# Designing a minibinder against an HK97 gp10 family phage protein

Target, an HK97 gp10 family phage protein: MKAIDQSLENLLDLNGERIVIDESLGLWVKFEVIKTSNRHQGIKYSLTLHDKSKKRIMGFDNSHEIEYGAKRGVRPERTFDHWHYDENDKGRPYHYINPGQLLEDFWKEVDKRVEALKESK

Starting binder: QRRRRFRIRAIIYTLMMYARERVKESGDPDEVRRRIEDFLERNGLMDDPEVREAFEEDFEELVREIEENQ

Folding the sequences together gives this model.
Amino acid sequence: MKAIDQSLENLLDLNGERIVIDESLGLWVKFEVIKTSNRHQGIKYSLTLHDKSKKRIMGFDNSHEIEYGAKRGVRPERTFDHWHYDENDKGRPYHYINPGQLLEDFWKEVDKRVEALKESK
Amino acid sequence: QRRRRFRIRAIIYTLMMYARERVKESGDPDEVRRRIEDFLERNGLMDDPEVREAFEEDFEELVREIEENQ
Repeated sequence: MKAIDQSLENLLDLNGERIVIDESLGLWVKFEVIKTSNRHQGIKYSLTLHDKSKKRIMGFDNSHEIEYGAKRGVRPERTFDHWHYDENDKGRPYHYINPGQLLEDFWKEVDKRVEALKESK
Repeated sequence: QRRRRFRIRAIIYTLMMYARERVKESGDPDEVRRRIEDFLERNGLMDDPEVREAFEEDFEELVREIEENQ
């Protein structure tokens, strides 16, 4: 069984899906994933968490290059993959490994953000 | 219909990845099961027997895998 192949197909099949994860806090996630030859990973992705005002409050994405640490010897493949801790975060490098790890990492950050919101009321 | 079925499986798949982290953290699979069922209901999916069957099968496998790795 090749779990990696199934993970890629599952990630691609999420494209365009939105999932409500907490109605009282107004939290929902959005998946945008397409096949492309323009990235080393073979996909262009944006996995995002939103609140009731529809602003993105966290996300993982490789749709554009960021300048985090670029002046300090940036590794080209990693400067496209990045993530945002909150809506004001300009982005920080993300080390993409595979589709399954991407989804796992995304959900871990969703959990952290949801728990932080519950603690702040 | 075939595209819808693939979408359903992908949604269940990613929700199980979310559930895995929660079961490991809480140690309470019944609470997590109810949370995922709530997600499915709020997204209009619990009325679909294919969704319910896929969820039940995948969630049971998830719990078994976690217990085997403890």

All structures and binding effects described here are computed, not measured.

## The binder's first helix and the target's helices

With A10→S in place, predicted binding is weaker than for the reference, the best design so far and here the starting binder. Binder A10 rests against target N10, D13 and L14, whereas the serine design has no reliable binding geometry. A hydroxyl may be poorly suited beside the nonpolar leucine.

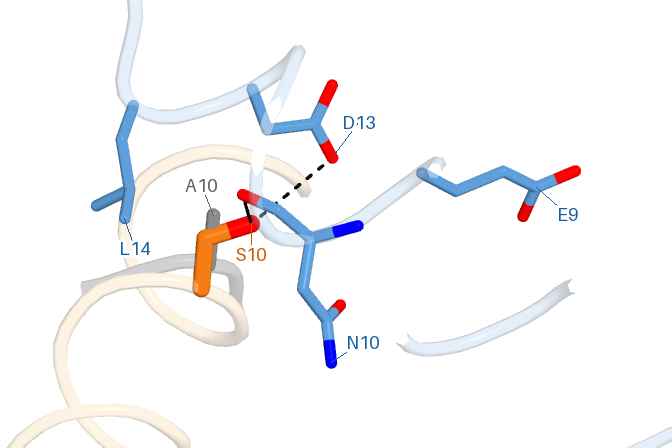
A10→S beside target N10, D13 and L14, with the old side chain gray, the new one orange and target residues blue. Dashes in these pictures mark polar contacts in a single prediction; the text counts only contacts that most of the models share.

If Y18→F is introduced, binding is expected to weaken. Binder Y18 lies against target W107 and D111. Phenylalanine keeps the ring, but the complex becomes uncertain, suggesting that the hydroxyl suits this partly polar site.

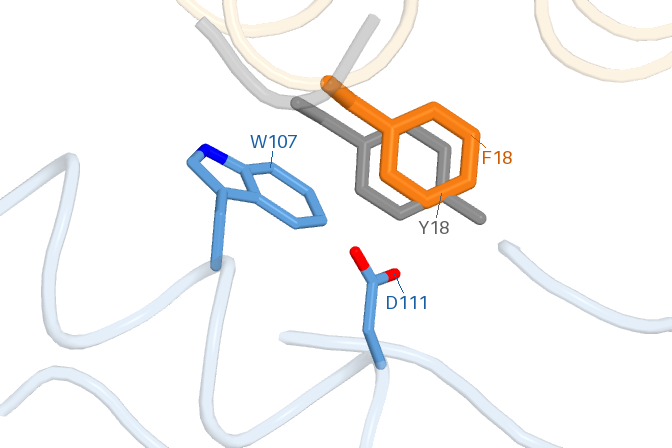
Y18→F beside target W107 and D111.

Given A10→V, the model expects diminished binding. The design cannot be placed with confidence. Valine is nonpolar like alanine, but its branch may crowd target N10, D13 and L14.

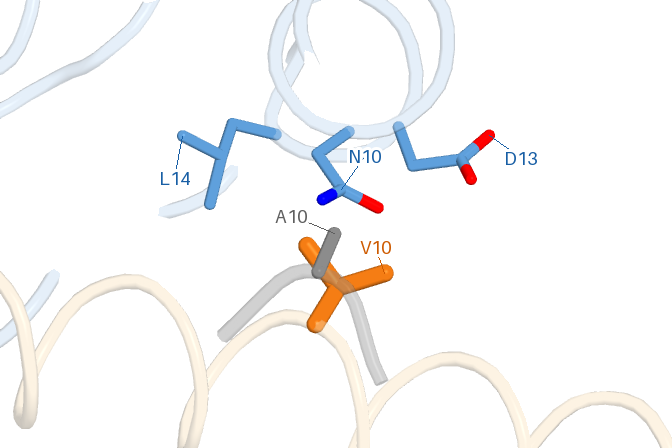
A10→V beside target N10, D13 and L14.

For T14→L/N43→R, the predicted effect is unfavorable. Binder T14 touches target L14 and hydrogen bonds to W107. On the second helix, binder N43 meets target I19 and V20 and hydrogen bonds to the V20 backbone. No dependable complex emerges. Lost hydrogen bonds or added bulk could be responsible, and neither replacement can be singled out.

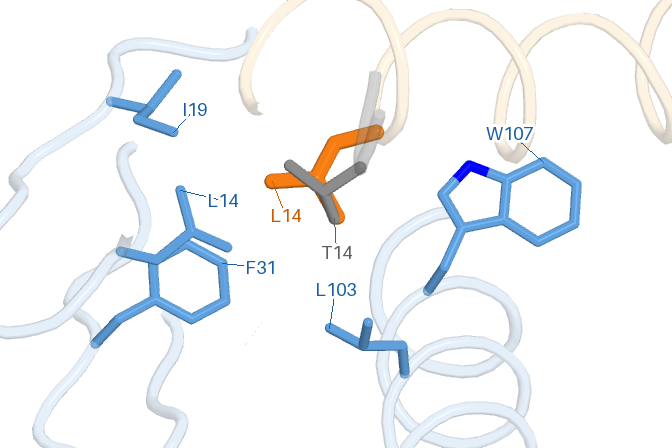
T14→L among target L14, I19, F31, L103 and W107.

On trying Y18→I, modelled binding drops. Isoleucine offers target W107 and D111 neither a flat ring nor a hydroxyl, which may explain why the binder's placement becomes uncertain.

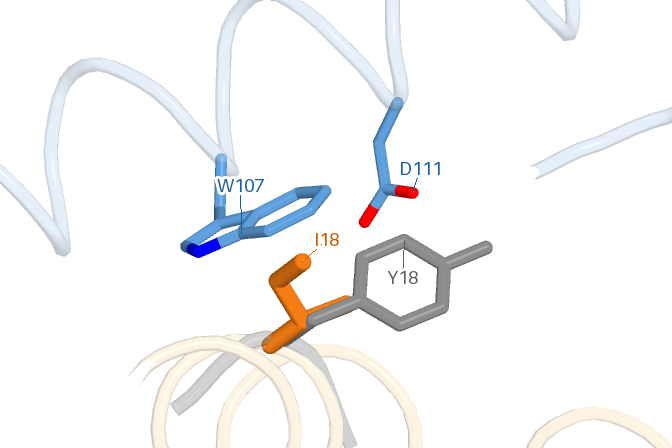
Y18→I, laid onto the earlier design's pose, beside target W107 and D111.

A10→Y likely gives a poorer binder than the reference. Again the arrangement is unresolved, plausibly because a large ring cannot fit where a methyl group meets the target helix.

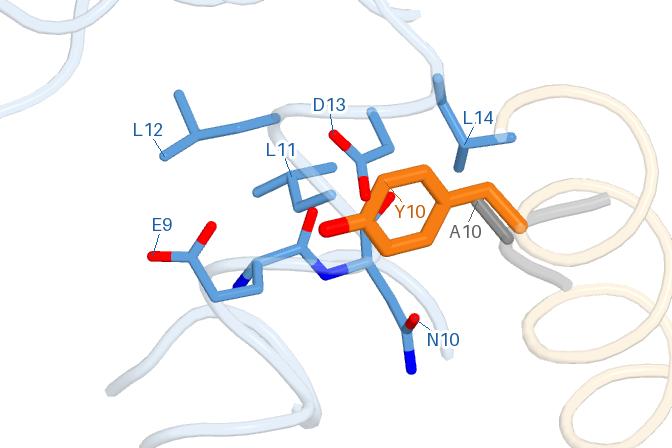
A10→Y, laid onto the earlier design's pose, beside target N10, D13 and L14.

With A10→M/F39→Y in place, predicted binding is weaker. Methionine lengthens binder position 10, while tyrosine adds a hydroxyl to the binder's second-helix F39, which touches target I21. The complex is uncertain, and although crowding at position 10 is plausible, either replacement could contribute. The starting binder remains the reference.

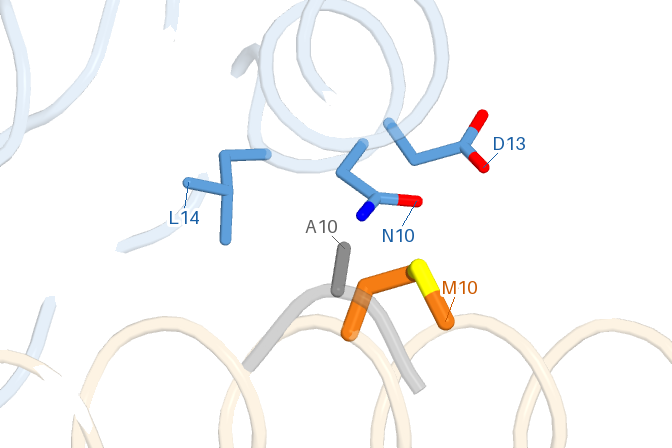
A10→M beside target N10, D13 and L14.

## Polar contacts with target S7, E23 and E17

If Y13→F is introduced, binding is expected to stay about the same. The binder's ring still meets target N10 and L103 but loses contact with S7, including a hydrogen bond. Elsewhere, binder R22 gains a salt bridge to target D111. The hydroxyl appears dispensable, but the reference keeps Y13.

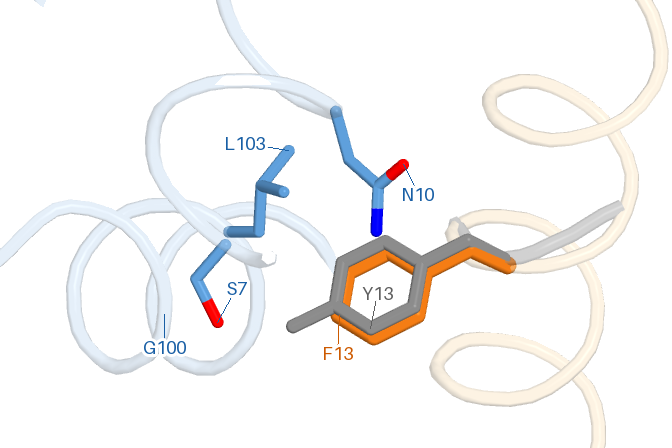
Y13→F among target S7, N10, G100 and L103.

Given R42→A, the model expects improved binding. Binder R42, on the second helix, forms a salt bridge with target E23. Alanine gives up that bridge, still touches E23 and adds contact with V20. On the first helix, binder L15 gains contact with target W107 and binder R22 pairs with target D111, while binder I11 leaves target E17. The shorter side chain may let the whole binder settle differently. This design becomes the reference.

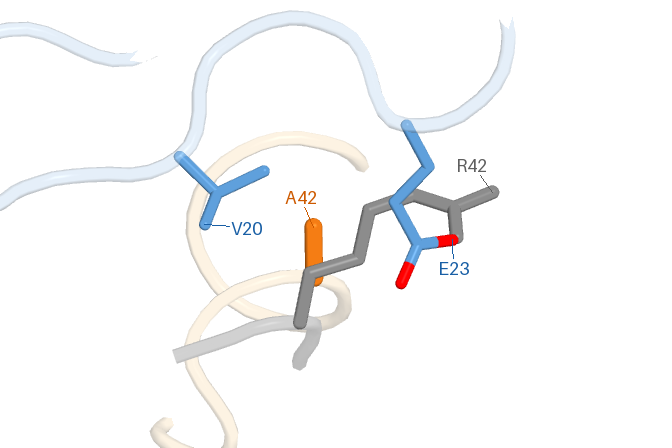
R42→A beside target V20 and E23.

For R7→K, the predicted effect is neutral. Lysine near the start of the binder preserves arginine's salt bridge to target E17, touches D13 and adds hydrogen bonds to the D13 and N15 backbone. These additions bring no evident gain, perhaps because the shared positive charge matters most. The reference retains R7.

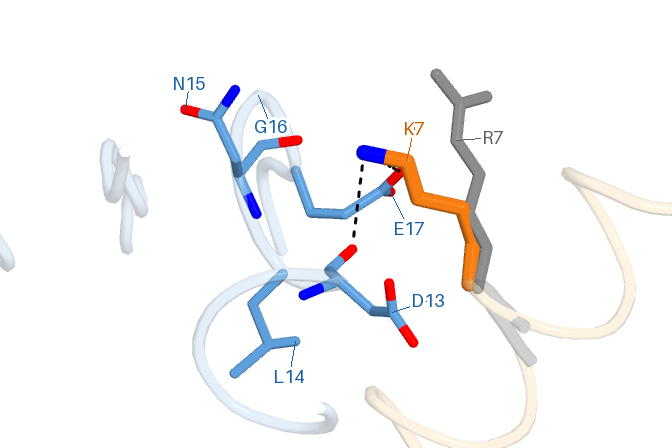
R7→K beside target D13, N15 and E17.

## The surface around target E104 and W107

On trying E21→L, modelled binding rises. Binder E21 touches target K108 but brings a negative charge close to target E104. Leucine removes that pairing and lies against E104, W107 and K108, so both reduced repulsion and better nonpolar packing probably help. Binder I11 also gains contact with target I19, and binder R35 forms a salt bridge with target E115. The replacement joins A42 in the reference.

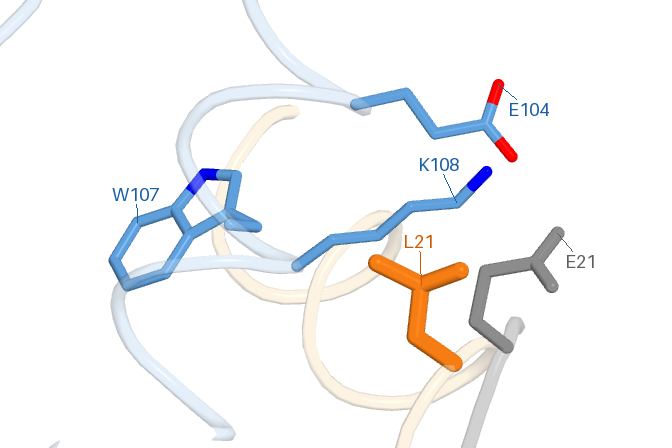
E21→L beside target E104, W107 and K108.

M17→I likely gives a better binder than the reference. One helical turn from position 21, binder M17 touches target G100, L103 and E104. Isoleucine keeps the latter two and exchanges G100 for W107. A compact, less flexible side chain against the broad tryptophan ring may be the advantage. I17 is carried forward.

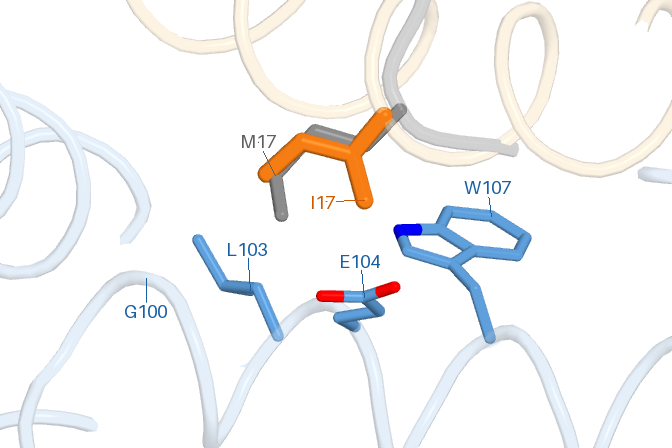
M17→I among target G100, L103, E104 and W107.

## Contacts along both binder helices

With A42→S in place, predicted binding is about the same as for the reference. Both small binder residues touch target V20 and E23, and the hydroxyl finds no hydrogen bond across the interface. The site seems to tolerate either, and alanine stays.

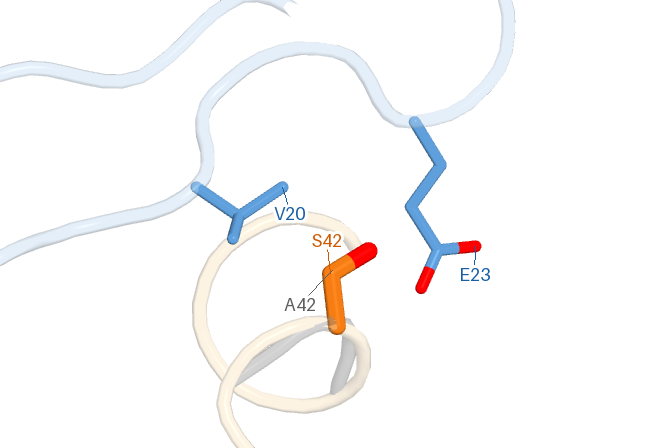
A42→S beside target V20 and E23.

If A10→D/R22→F is introduced, binding is expected to weaken greatly. Binder D10 still touches target D13 and L14 but loses N10 and sets its negative charge beside that of D13. Binder F22 only grazes target D111, where arginine made a salt bridge. Binder Y13 also loses packing against target S7 and L103, and binder L15 leaves target W107, although binder T14 gains packing there. Both charge changes look harmful, but their shares cannot be separated. The reference is unchanged.

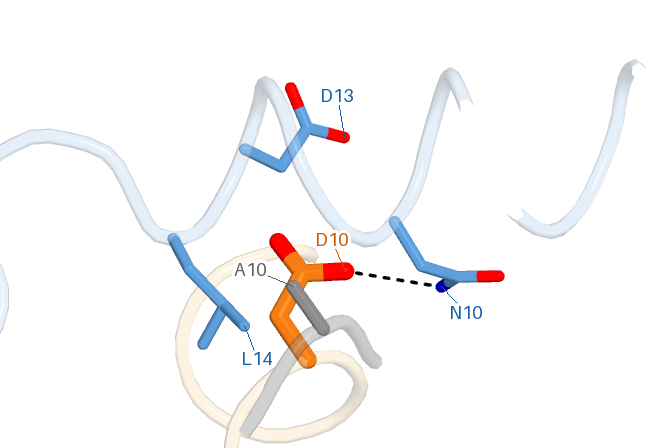
A10→D beside target N10, D13 and L14.

Given Y18→F in the present reference, the model expects diminished binding. Binder Y18 here hydrogen bonds to target D111. Phenylalanine stays against W107 and D111 but cannot make that bond, and the bond from binder Y13 to target S7 also disappears. As before, the hydroxyl seems useful beside the aspartate, so Y18 is kept.

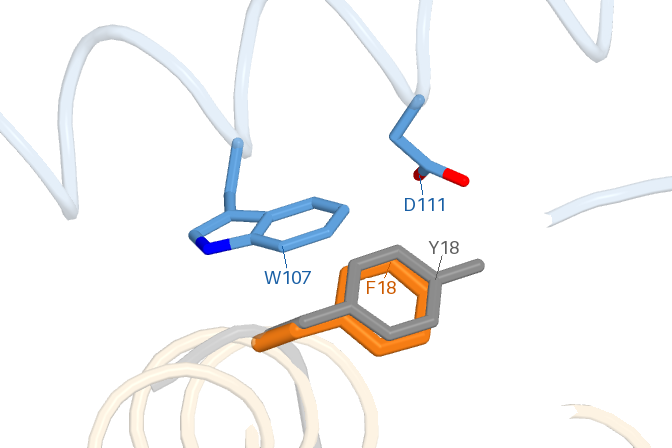
Y18→F beside target W107 and D111.

For R7→K/F39→L, the predicted effect is favorable. Binder K7 keeps the salt bridge to target E17, nestles against that residue and again bonds to the D13 and N15 backbone. Binder L39 meets target I21, as phenylalanine did. Meanwhile, binder Y18 loses its hydrogen bond to target D111, binder L21 leaves target E104, and binder A42 leaves target V20, so the contacts do not readily explain the gain. R7→K alone was neutral in an earlier reference, but F39→L is never tested alone, and the credit belongs to the pair. Both are retained.

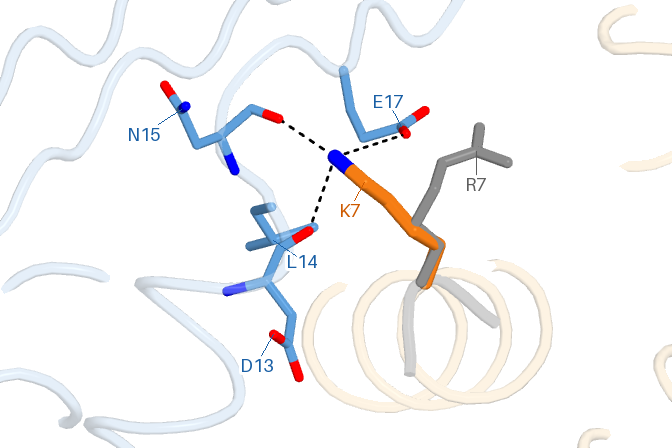
R7→K beside target D13, N15 and E17.

## The resulting complex

The best design carries R7→K/M17→I/E21→L/F39→L/R42→A. It has a confidently modelled interface and is predicted to bind far better than the starting binder.

Final binder: QRRRRFKIRAIIYTLMIYARLRVKESGDPDEVRRRIEDLLEANGLMDDPEVREAFEEDFEELVREIEENQ

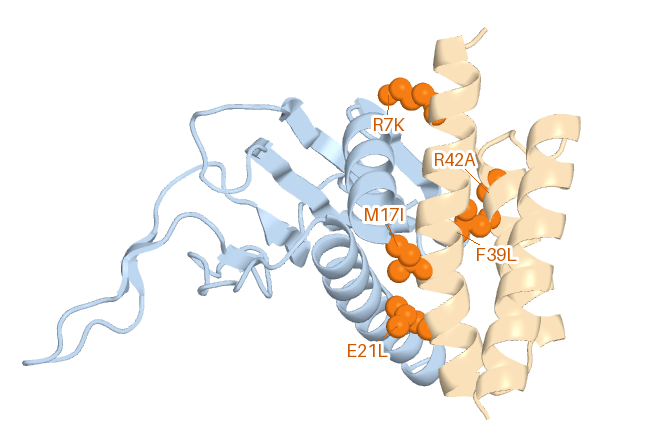
The whole final complex, with the target pale blue, the binder pale orange and side chains that differ from the start as orange spheres.

## What this target wants from a binder

The predictions favor a first helix that covers target W107 and its neighbors, with leucines at binder positions 15 and 21 and isoleucine at 17. They prefer tyrosine at 18 to phenylalanine or isoleucine, even though its hydrogen bond to target D111 is not always present. Binder position 10 does best as alanine against target N10, D13 and L14, while position 13 accepts tyrosine or phenylalanine beside target L103.

Positive side chains at binder positions 7, 22 and 35 complement target E17, D111 and E115. Along the target's strand, the favored design places nonpolar binder I11 and L39 against I19 and I21, with a small residue at binder position 42 near target E23. Binder T14 and N43 hydrogen bond to target W107 and the V20 backbone and seem worth preserving, though they are only replaced together.

The predictions argue against bulk or polarity at binder position 10, acidic residues facing target D13 or E104, and arginine at binder position 42, despite its salt bridge.